The target is a DNA-binding protein from the bacterium Gordonia, or possibly one domain of it. The site is mostly helical: one helix presents leucines among polar and charged side chains, and the end of another runs into a loop alongside. The binder is a 121-residue nanobody. All structures and outcomes here are computed rather than measured, with each mutation's effect inferred from a predicted complex.

Target sequence: MNPIIIDTDSGDELWVASACADHAGVNLREWNAHVSRGRAPAPVARIGHLQLWVAHEVHSWTLERRLTGTNPLRVIRLADDRVGQV

Starting nanobody: QVQLVESGGGLVQAGGSLRLSCAASGYISSNAIMGWFRQAPGKEREGVAAMYWGGDETLYADSVKGRFTISRDKGKNTVYLQMDSLKPEDTATYYCAALVGGRSGEEYDHWGQGTQVTVSS

Modelled complex:
């Protein structure tokens, strides 16, 4: 079962923290750390203890993280350096 | 276990255009991020453009906005980088990457071998 949470006013899909973490390729502790440090999108709603994020904002945030080089490229960087110097 | 092969690099005069292709062999998840990165000699690799394989959301480095366009063709399993108004500063080896999230270790990041772009004055 894959329930979907939609903000009926905006039409935005909303995600719980675990979905954000899975999408971003981090574990939940890493996601929570990014949120607490103000480096991830802010939650936009709460249902009880569950905070909710706009999926599109998590998409954009993830895209930016991967583009700006927070990605581990150790193996590729070494090979690329040798190829690039030819 | 996807393999990526870049092509379309070459020598071009400033103001010119090139179209890079990144052909993928194997399955690309709809949530994969396809990206173009570049590295010039003596410089750190930098991100150029990225998009989701399964969607239309894109992002560009400020230095290439308005000049470069990332796109993909699902039928050909290929990602493109259209580079217009090229400048000598764009000279670099360009790499395609399939960047995936999640905790499935061996299917994480995949990189091509690179293709050289040289922009002359």
């Amino acid at each position: 079962m894959n329930p979907i949470i939609i903000d009926t006013d905006s039409g935005d899909e909303l995600w719980v923290a675990s979905a954000c973490a899975d999408h971003a390729g981090v574990n939940l502790r890493e996601w929570n750390a990014h949120v607490s440090r103000g480096r991830a999108p802010a939650p936009v709603a709460r249902i009880g203890h569950l905070q909710l994020w706009v999926a599109h904002e998590v998409h954009s945030w993830t895209l930016e993280r991967r583009l700006t080089g927070t990605n581990p490229l150790r193996v590729i960087r070494l090979a690329d350096d040798r190829v690039g110097q030819v | 276990q996807v393999q990526l092969v870049e092509s379309g690099g070459g020598l071009v005069q400033a103001g010119g255009s090139l179209r890079l292709s990144c052909a993928a062999s194997g399955y690309i998840s709809s949530n994969a991020i396809m990206g173009w990165f570049r590295q010039a000699p003596g410089k750190e690799r930098e991100g150029v453009a990225a998009m989701y394989w399964g969607g239309d959301e894109t992002l560009y480095a400020d230095s290439v906005k308005g000049r470069f366009t990332i796109s993909r063709d699902k039928g050909k399993n290929t990602v493109y980088l259209q580079m217009d108004s090229l400048k000598p500063e764009d000279t670099a080896t360009y790499y395609c990457a399939a960047l995936v999230g999640g905790r499935s270790g061996e299917e994480y990041d995949h990189w091509g071998q690179g293709t050289q772009v040289t922009v002359s004055s």

Residues are numbered sequentially along each chain, without an antibody numbering scheme. At the start, the binder's CDR2 loop covers target H23, H59 and L63 and reaches L67, while CDR1 and CDR3 meet target R66. Each variant is built on the best design so far, the parent sequence.

## E57M+G101S+S104Y

Binder E57, in CDR2, hydrogen-bonds to target S60 and rests against H59 and L63. In CDR3, G101 grazes target D22 and H23, and S104 has no regular partner. Relative to the parent sequence, this variant is predicted to bind worse. No reliable pose emerges. Methionine cannot reproduce glutamate's hydrogen bonds, but three simultaneous mutations leave the cause open.

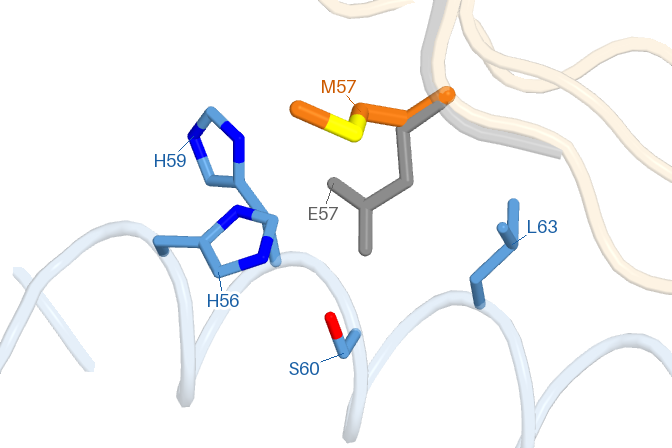
E57M on the parent's pose beside target H56, H59, S60 and L63, with the old side chain gray, the new one orange and target residues blue. In every panel, a dashed line is a polar contact in that particular model; only those that persist from model to model count as bonds in the text.

## A50F+L99N+D109Q

Binder A50, in CDR2, sits against target L63 and L67. From CDR3, L99 leans on target R66 and D109 forms a salt bridge with it. The predicted verdict is a loss, with no convincing placement. Phenylalanine may crowd the leucines, while the other mutations remove both nonpolar cover and an opposite charge from the arginine.

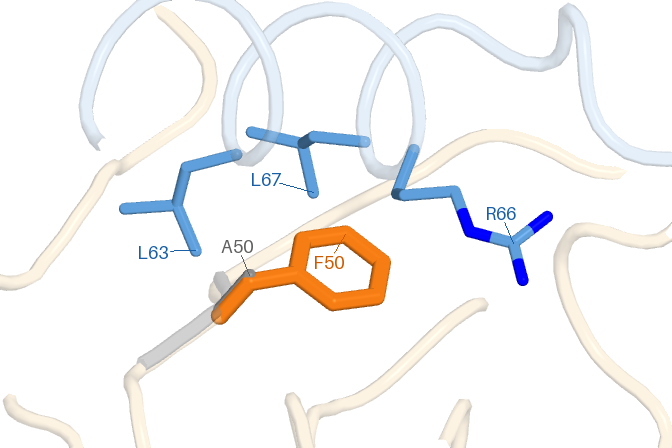
A50F on the parent's pose, near target L63, R66 and L67.

## Y52R+L99V+G102R

Binder Y52, in CDR2, nestles among target H23, H59 and L63, hydrogen-bonding to H23 and the H59 backbone. L99 touches target R66, and G102, in CDR3, skims D22 and G25. Modeling suggests that the binder loses affinity. The complex becomes uncertain, perhaps because a flexible arginine cannot fill the space of a flat ring.

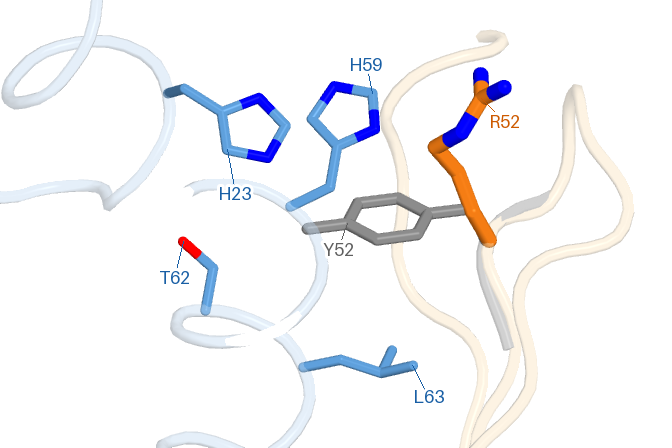
Y52R on the parent's pose, among target H23, H59, T62 and L63.

## I33W+Y52S+G101S

Binder I33, in CDR1, contacts target T62, L63 and R66. This variant also changes Y52, with its two hydrogen bonds, and the lightly engaged G101. The binder ends up with weaker predicted binding and no trustworthy pose. Serine is probably too short for the tyrosine's partners, and tryptophan may be too bulky next door.

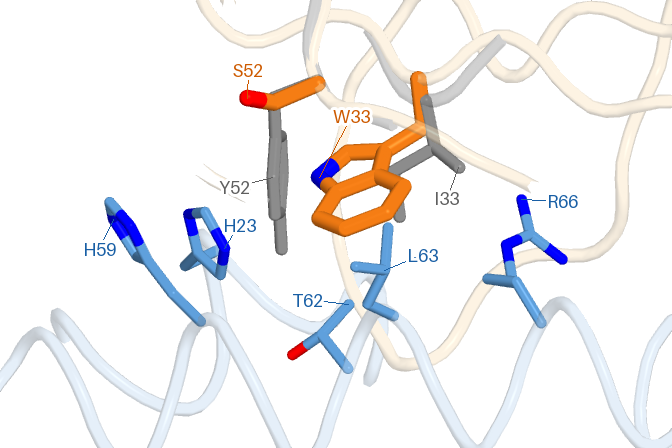
I33W and Y52S on the parent's pose, with target H23, H59, T62, L63 and R66.

## Y52H+D109G

These mutations replace the binder's tyrosine beside target H23 and H59 and its aspartate paired with target R66. Compared with the parent sequence, the variant is expected to bind worse, and its position is unresolved. Histidine keeps a ring but has less reach, and glycine cannot form a salt bridge. Either could matter.

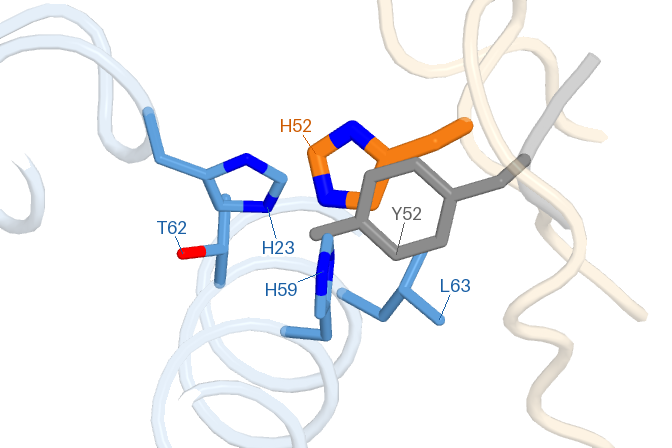
Y52H beside target H23, H59, T62 and L63.

## V100I+G101D+G102N

All three binder positions lie in CDR3 at the interface's edge: V100 brushes target R66, G101 brushes D22 and H23, and G102 brushes D22 and G25. The prediction comes out neutral, so the parent sequence stays.

The pose shifts, and I100 and D101 find no lasting partners. Binder N102 hydrogen-bonds to target R66 and the H23 backbone, while binder R103 and E106 form salt bridges with target D22 and R65. These gains may simply offset the losses, which include the bridge from binder D109 to target R66.

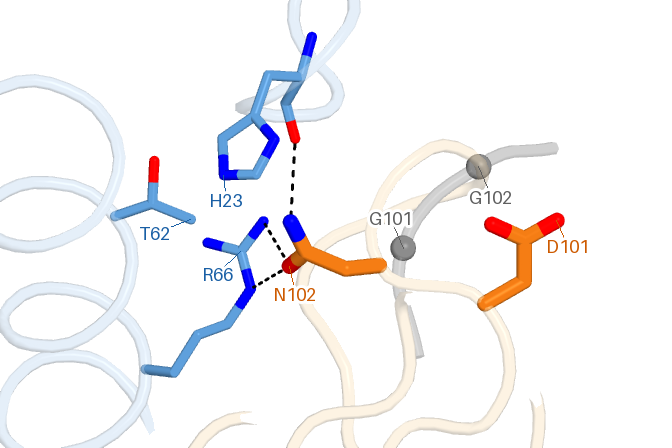
G102N and G101D near target H23, T62 and R66, with the old binder laid onto the new pose.

## E57M+S104Y

Binder E57 hydrogen-bonds to target S60, while S104 has no consistent contact. With this pair, the binder is modeled as losing affinity, and no dependable pose appears. This is the first variant minus G101S, so that mutation is not needed for the loss.

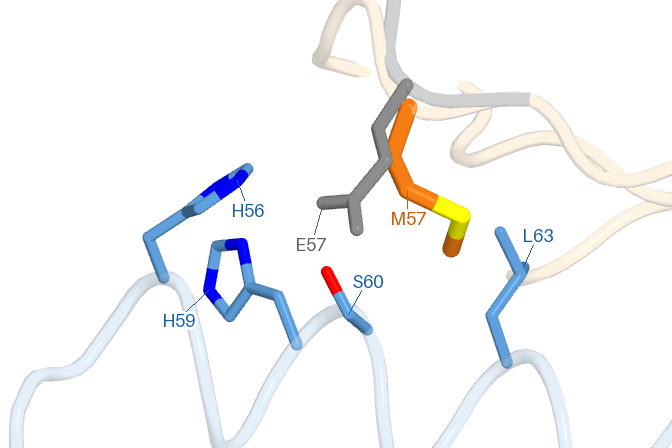
E57M on the parent's pose, facing target H56, H59, S60 and L63.

## E57W+L59Y+Y108E

Besides E57 at target S60, this variant changes binder L59, a CDR2 residue lying against target L63, E64 and L67, and the unengaged Y108 in CDR3. The binder is expected to end up binding worse. The model cannot place it with confidence, possibly because two large rings crowd the helix.

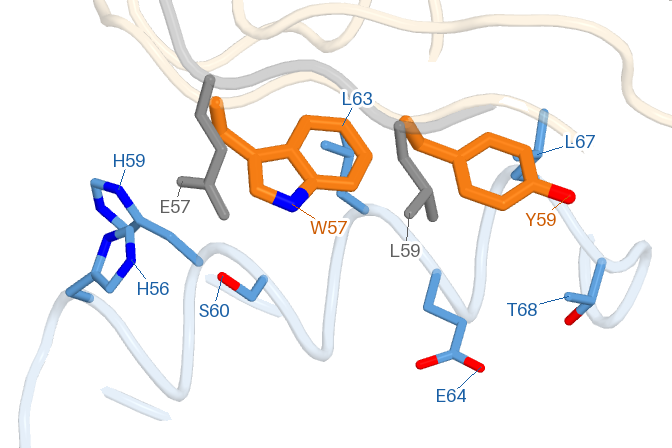
E57W and L59Y on the parent's pose, along target H56, H59, S60, L63, E64 and L67.

## Y52L+T58Y+G101E

Binder Y52 bonds to target H23 and H59, T58 in CDR2 just reaches target L63, and G101 lies near D22 and H23. Against the parent sequence, predicted binding is weaker, with no clear pose. Four different replacements of Y52 have now accompanied losses. None came alone, but together they suggest that its ring and hydroxyl are hard to replace.

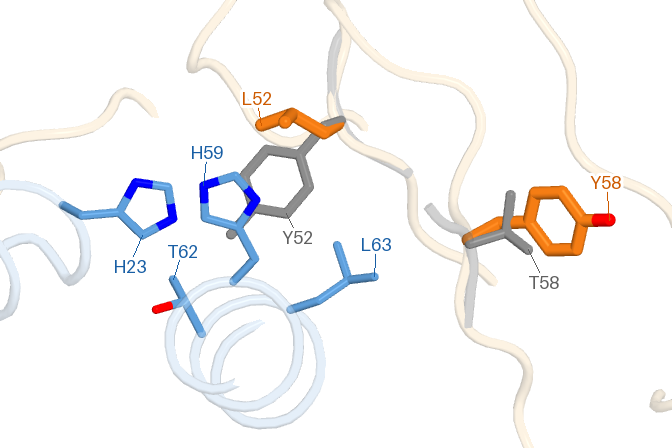
Y52L and T58Y on the parent's pose, near target H23, H59, T62 and L63.

## S29D+E57M+L59K

Binder S29, in CDR1, has no regular contact. E57 bonds to target S60, and L59 covers target L63, E64 and L67. The computed verdict is a gain, and this variant becomes the parent sequence.

In the shifted pose, binder M57 lies along target H56, H59, S60 and L63, and binder K59 takes over hydrogen bonding to S60. D29 remains unengaged. At target R66, binder Y108 makes contact and the D109 bridge disappears. E57M accompanied two earlier losses, so context seems to matter: lysine may supply the polar contact that methionine gives up, though no variant isolates this.

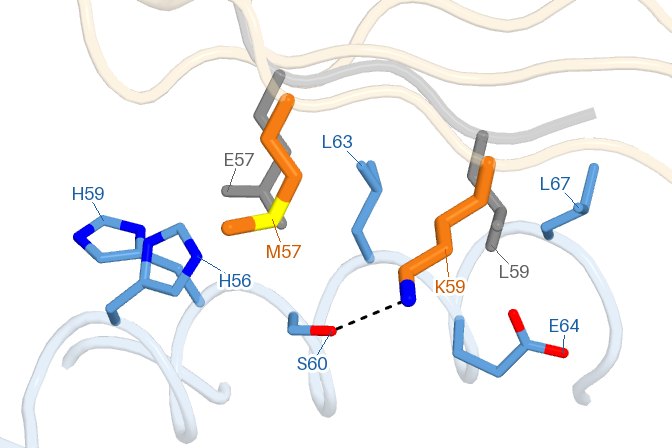
E57M and L59K against target H56, H59, S60, L63, E64 and L67.

## M57T+K59L+E106D

Binder M57 spans target H56 to L63, K59 bonds to target S60, and E106 in CDR3 grazes R66. Modeling points to a large drop in affinity, with no credible pose. Threonine covers less helix, and leucine cannot donate lysine's hydrogen bond, which fits the idea that these positions work together.

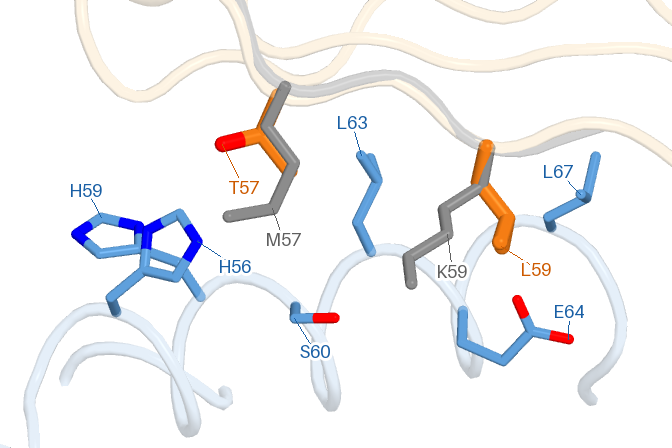
K59L and M57T on the parent's pose, by target H56, H59, S60, L63, E64 and L67.

## I33G+M57V+G105T

Binder I33 touches target L63 and R66, M57 follows the helix, and the backbone of G105, in CDR3, hydrogen-bonds to target R66. The binder ends up far weaker in the prediction, its placement uncertain. Two side chains shrink, probably costing packing, and threonine may restrict a loop shape that glycine allows.

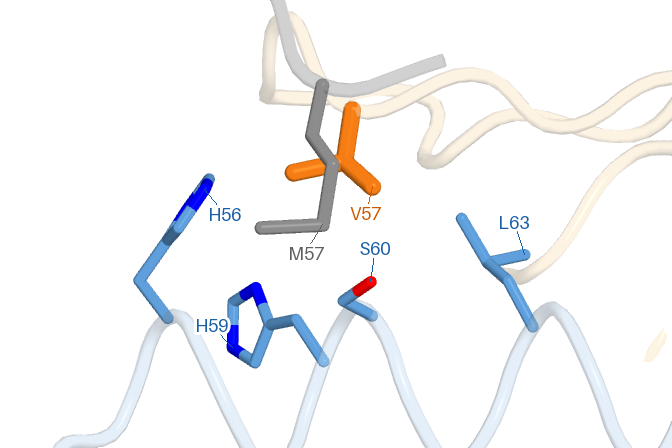
M57V beside target H56, H59, S60 and L63.

## T58L+R103Y

Binder T58 only skims target L63, and R103, in CDR3, only skims target G25. Relative to the parent sequence, this variant is predicted to bind far worse. No reliable pose is found, and such light contacts do not explain why.

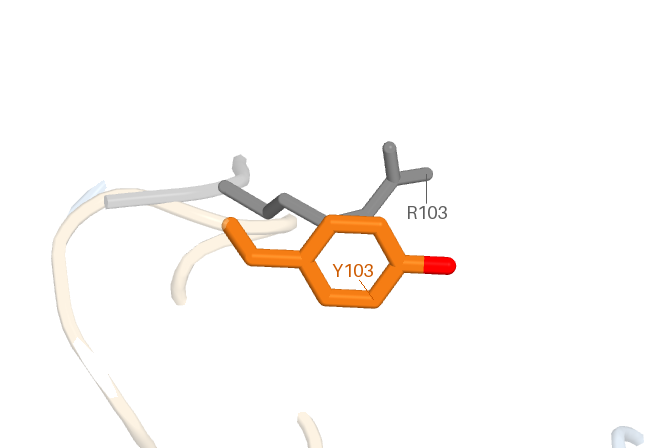
R103Y on the parent's pose, with no target residue close enough to draw.

## M57Q+E106Y

Binder M57 rests on target H56, H59, S60 and L63, while E106 lies at the fringe of R66. The predicted result is a loss.

Binder Q57 hydrogen-bonds to the backbone of target H56 and S60 but no longer packs against L63. Y106 finds no partner, and binder Y108 lets go of target R66. The new hydrogen bonds apparently do not repay the lost contacts.

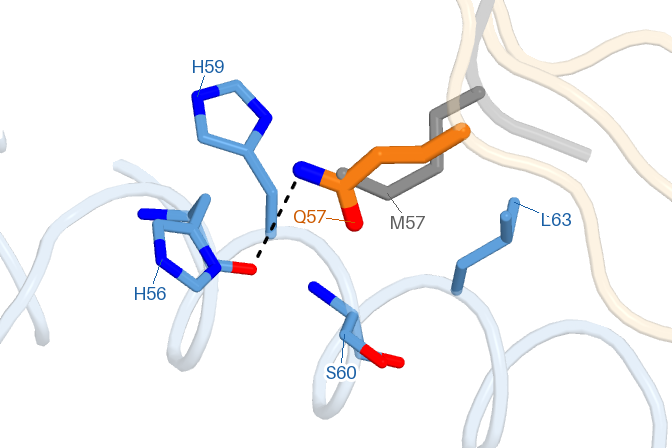
M57Q alongside target H56, H59, S60 and L63.

## I33T+A50G

Binder I33 contacts target L63 and R66, and A50 contacts L63 and L67. Modeling suggests that the binder roughly retains its affinity, and the parent sequence is kept.

Binder G50 hardly reaches the leucines, but T33 hydrogen-bonds to target R66, and a shift lets binder Y52 bond to the L63 backbone. Polar gains may balance the thinner packing.

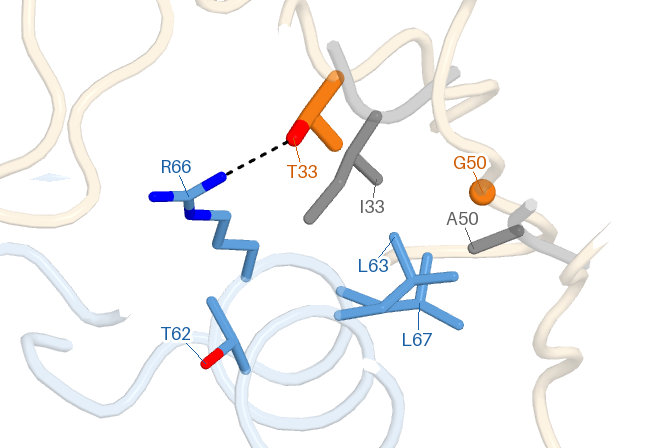
I33T and A50G near target T62, L63, R66 and L67.

## A50L+M51F+G101S

Binder A50 faces target L63 and L67, its CDR2 neighbor M51 grazes L63, and G101 now has no regular contact. The binder ends up with stronger predicted binding, making this the new parent sequence.

Binder L50 reaches target R66 as well as both leucines, whereas F51 and S101 touch only lightly. As the pose shifts, binder K59 meets target E64 and the D109 bridge to R66 returns, while binder I33 and Y108 leave that arginine. Leucine filling a nonpolar gap is a plausible explanation, but it is not tested alone.

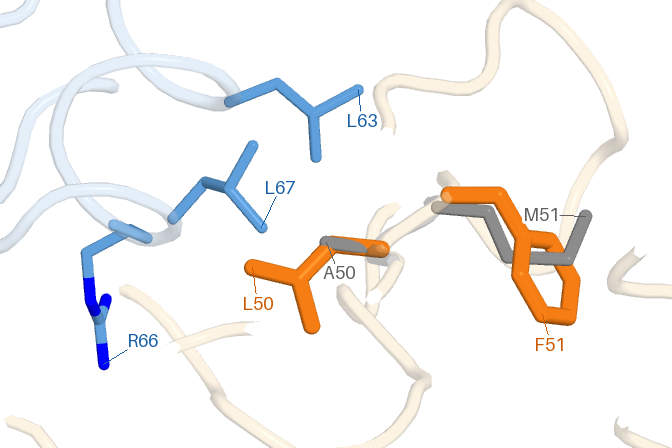
A50L and M51F by target L63, R66 and L67.

## S104Y+E107I

Neither binder S104 nor E107, both in CDR3, holds a steady contact. Compared with the parent sequence, this variant is predicted to bind better, and both mutations are carried forward.

The pose shifts again. Binder I107 settles against target G25, whose lack of a side chain leaves room, and the Y104 backbone hydrogen-bonds to target D22. That bond does not use the ring, so tyrosine may act through loop shape. S104Y appeared in two earlier losses, so any benefit probably depends on its surroundings.

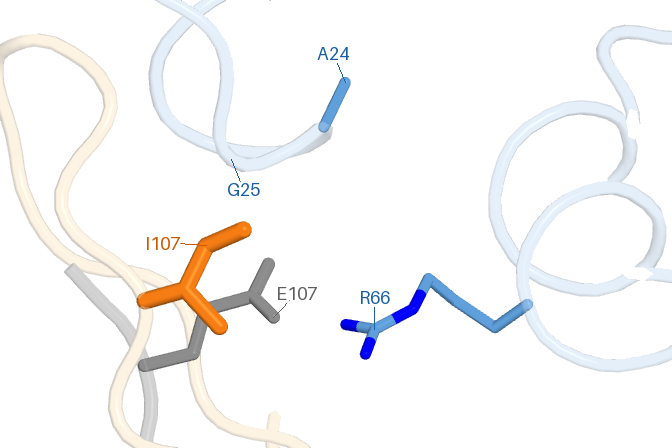
E107I near target A24, G25 and R66.

## R103K+Y104L+D109H

Binder R103 now forms a salt bridge with target D22, the Y104 backbone bonds to the same residue, and D109 pairs with target R66. The computed verdict is a large loss, without a convincing pose. Lysine keeps the charge but not arginine's geometry, and histidine removes the negative charge, so both ends of CDR3's grip may weaken together.

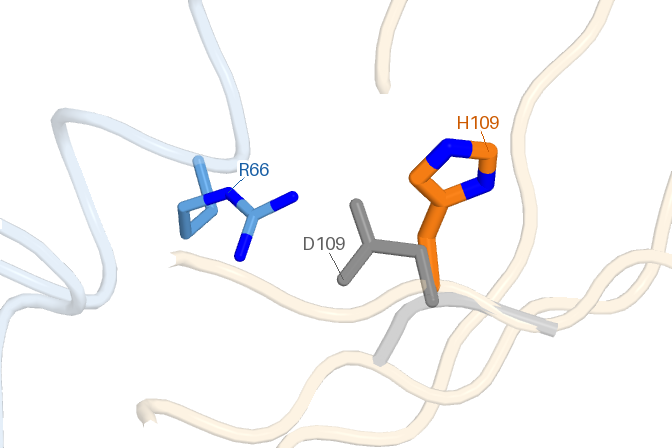
D109H on the parent's pose, beside target R66.

## What the predictions favor

The best design overall carries S29D+A50L+M51F+E57M+L59K+G101S+S104Y+E107I. It is predicted to bind far better than the start, with moderate confidence in its interface.

Final nanobody: QVQLVESGGGLVQAGGSLRLSCAASGYIDSNAIMGWFRQAPGKEREGVALFYWGGDMTKYADSVKGRFTISRDKGKNTVYLQMDSLKPEDTATYYCAALVSGRYGEIYDHWGQGTQVTVSS

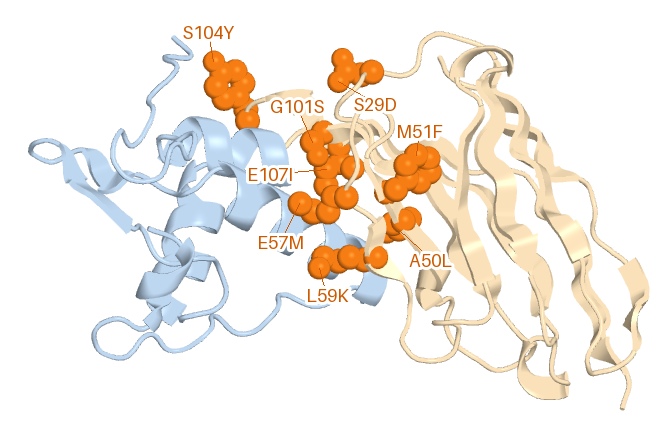
The final complex, with the target pale blue, the binder pale orange and the mutated side chains as orange spheres.

The predictions favor a nonpolar core around target L63 and L67, supplied by binder I33, L50 and M57. Binder Y52 adds a ring and hydrogen bonds at target H23 and H59, while K59 offers a long side chain with a polar tip for target S60.

In CDR3, they favor opposite charges for the target's charged residues: binder R103 for D22, and D109 for R66, with L99 alongside. The D109 bridge comes and goes, so it seems useful rather than essential. Binder I107 covers target G25, and S101, Y104 and G105 hydrogen-bond to the target's D22 to V26 stretch.

The changes to avoid, judging from mutations made in groups, are replacing binder Y52 or R103, swapping M57 for shorter or polar residues, and putting bulky rings at binder positions 33, 50, 57 or 59. Extra hydrogen bonds bring no predicted gain in the variants that give up packing on target L63.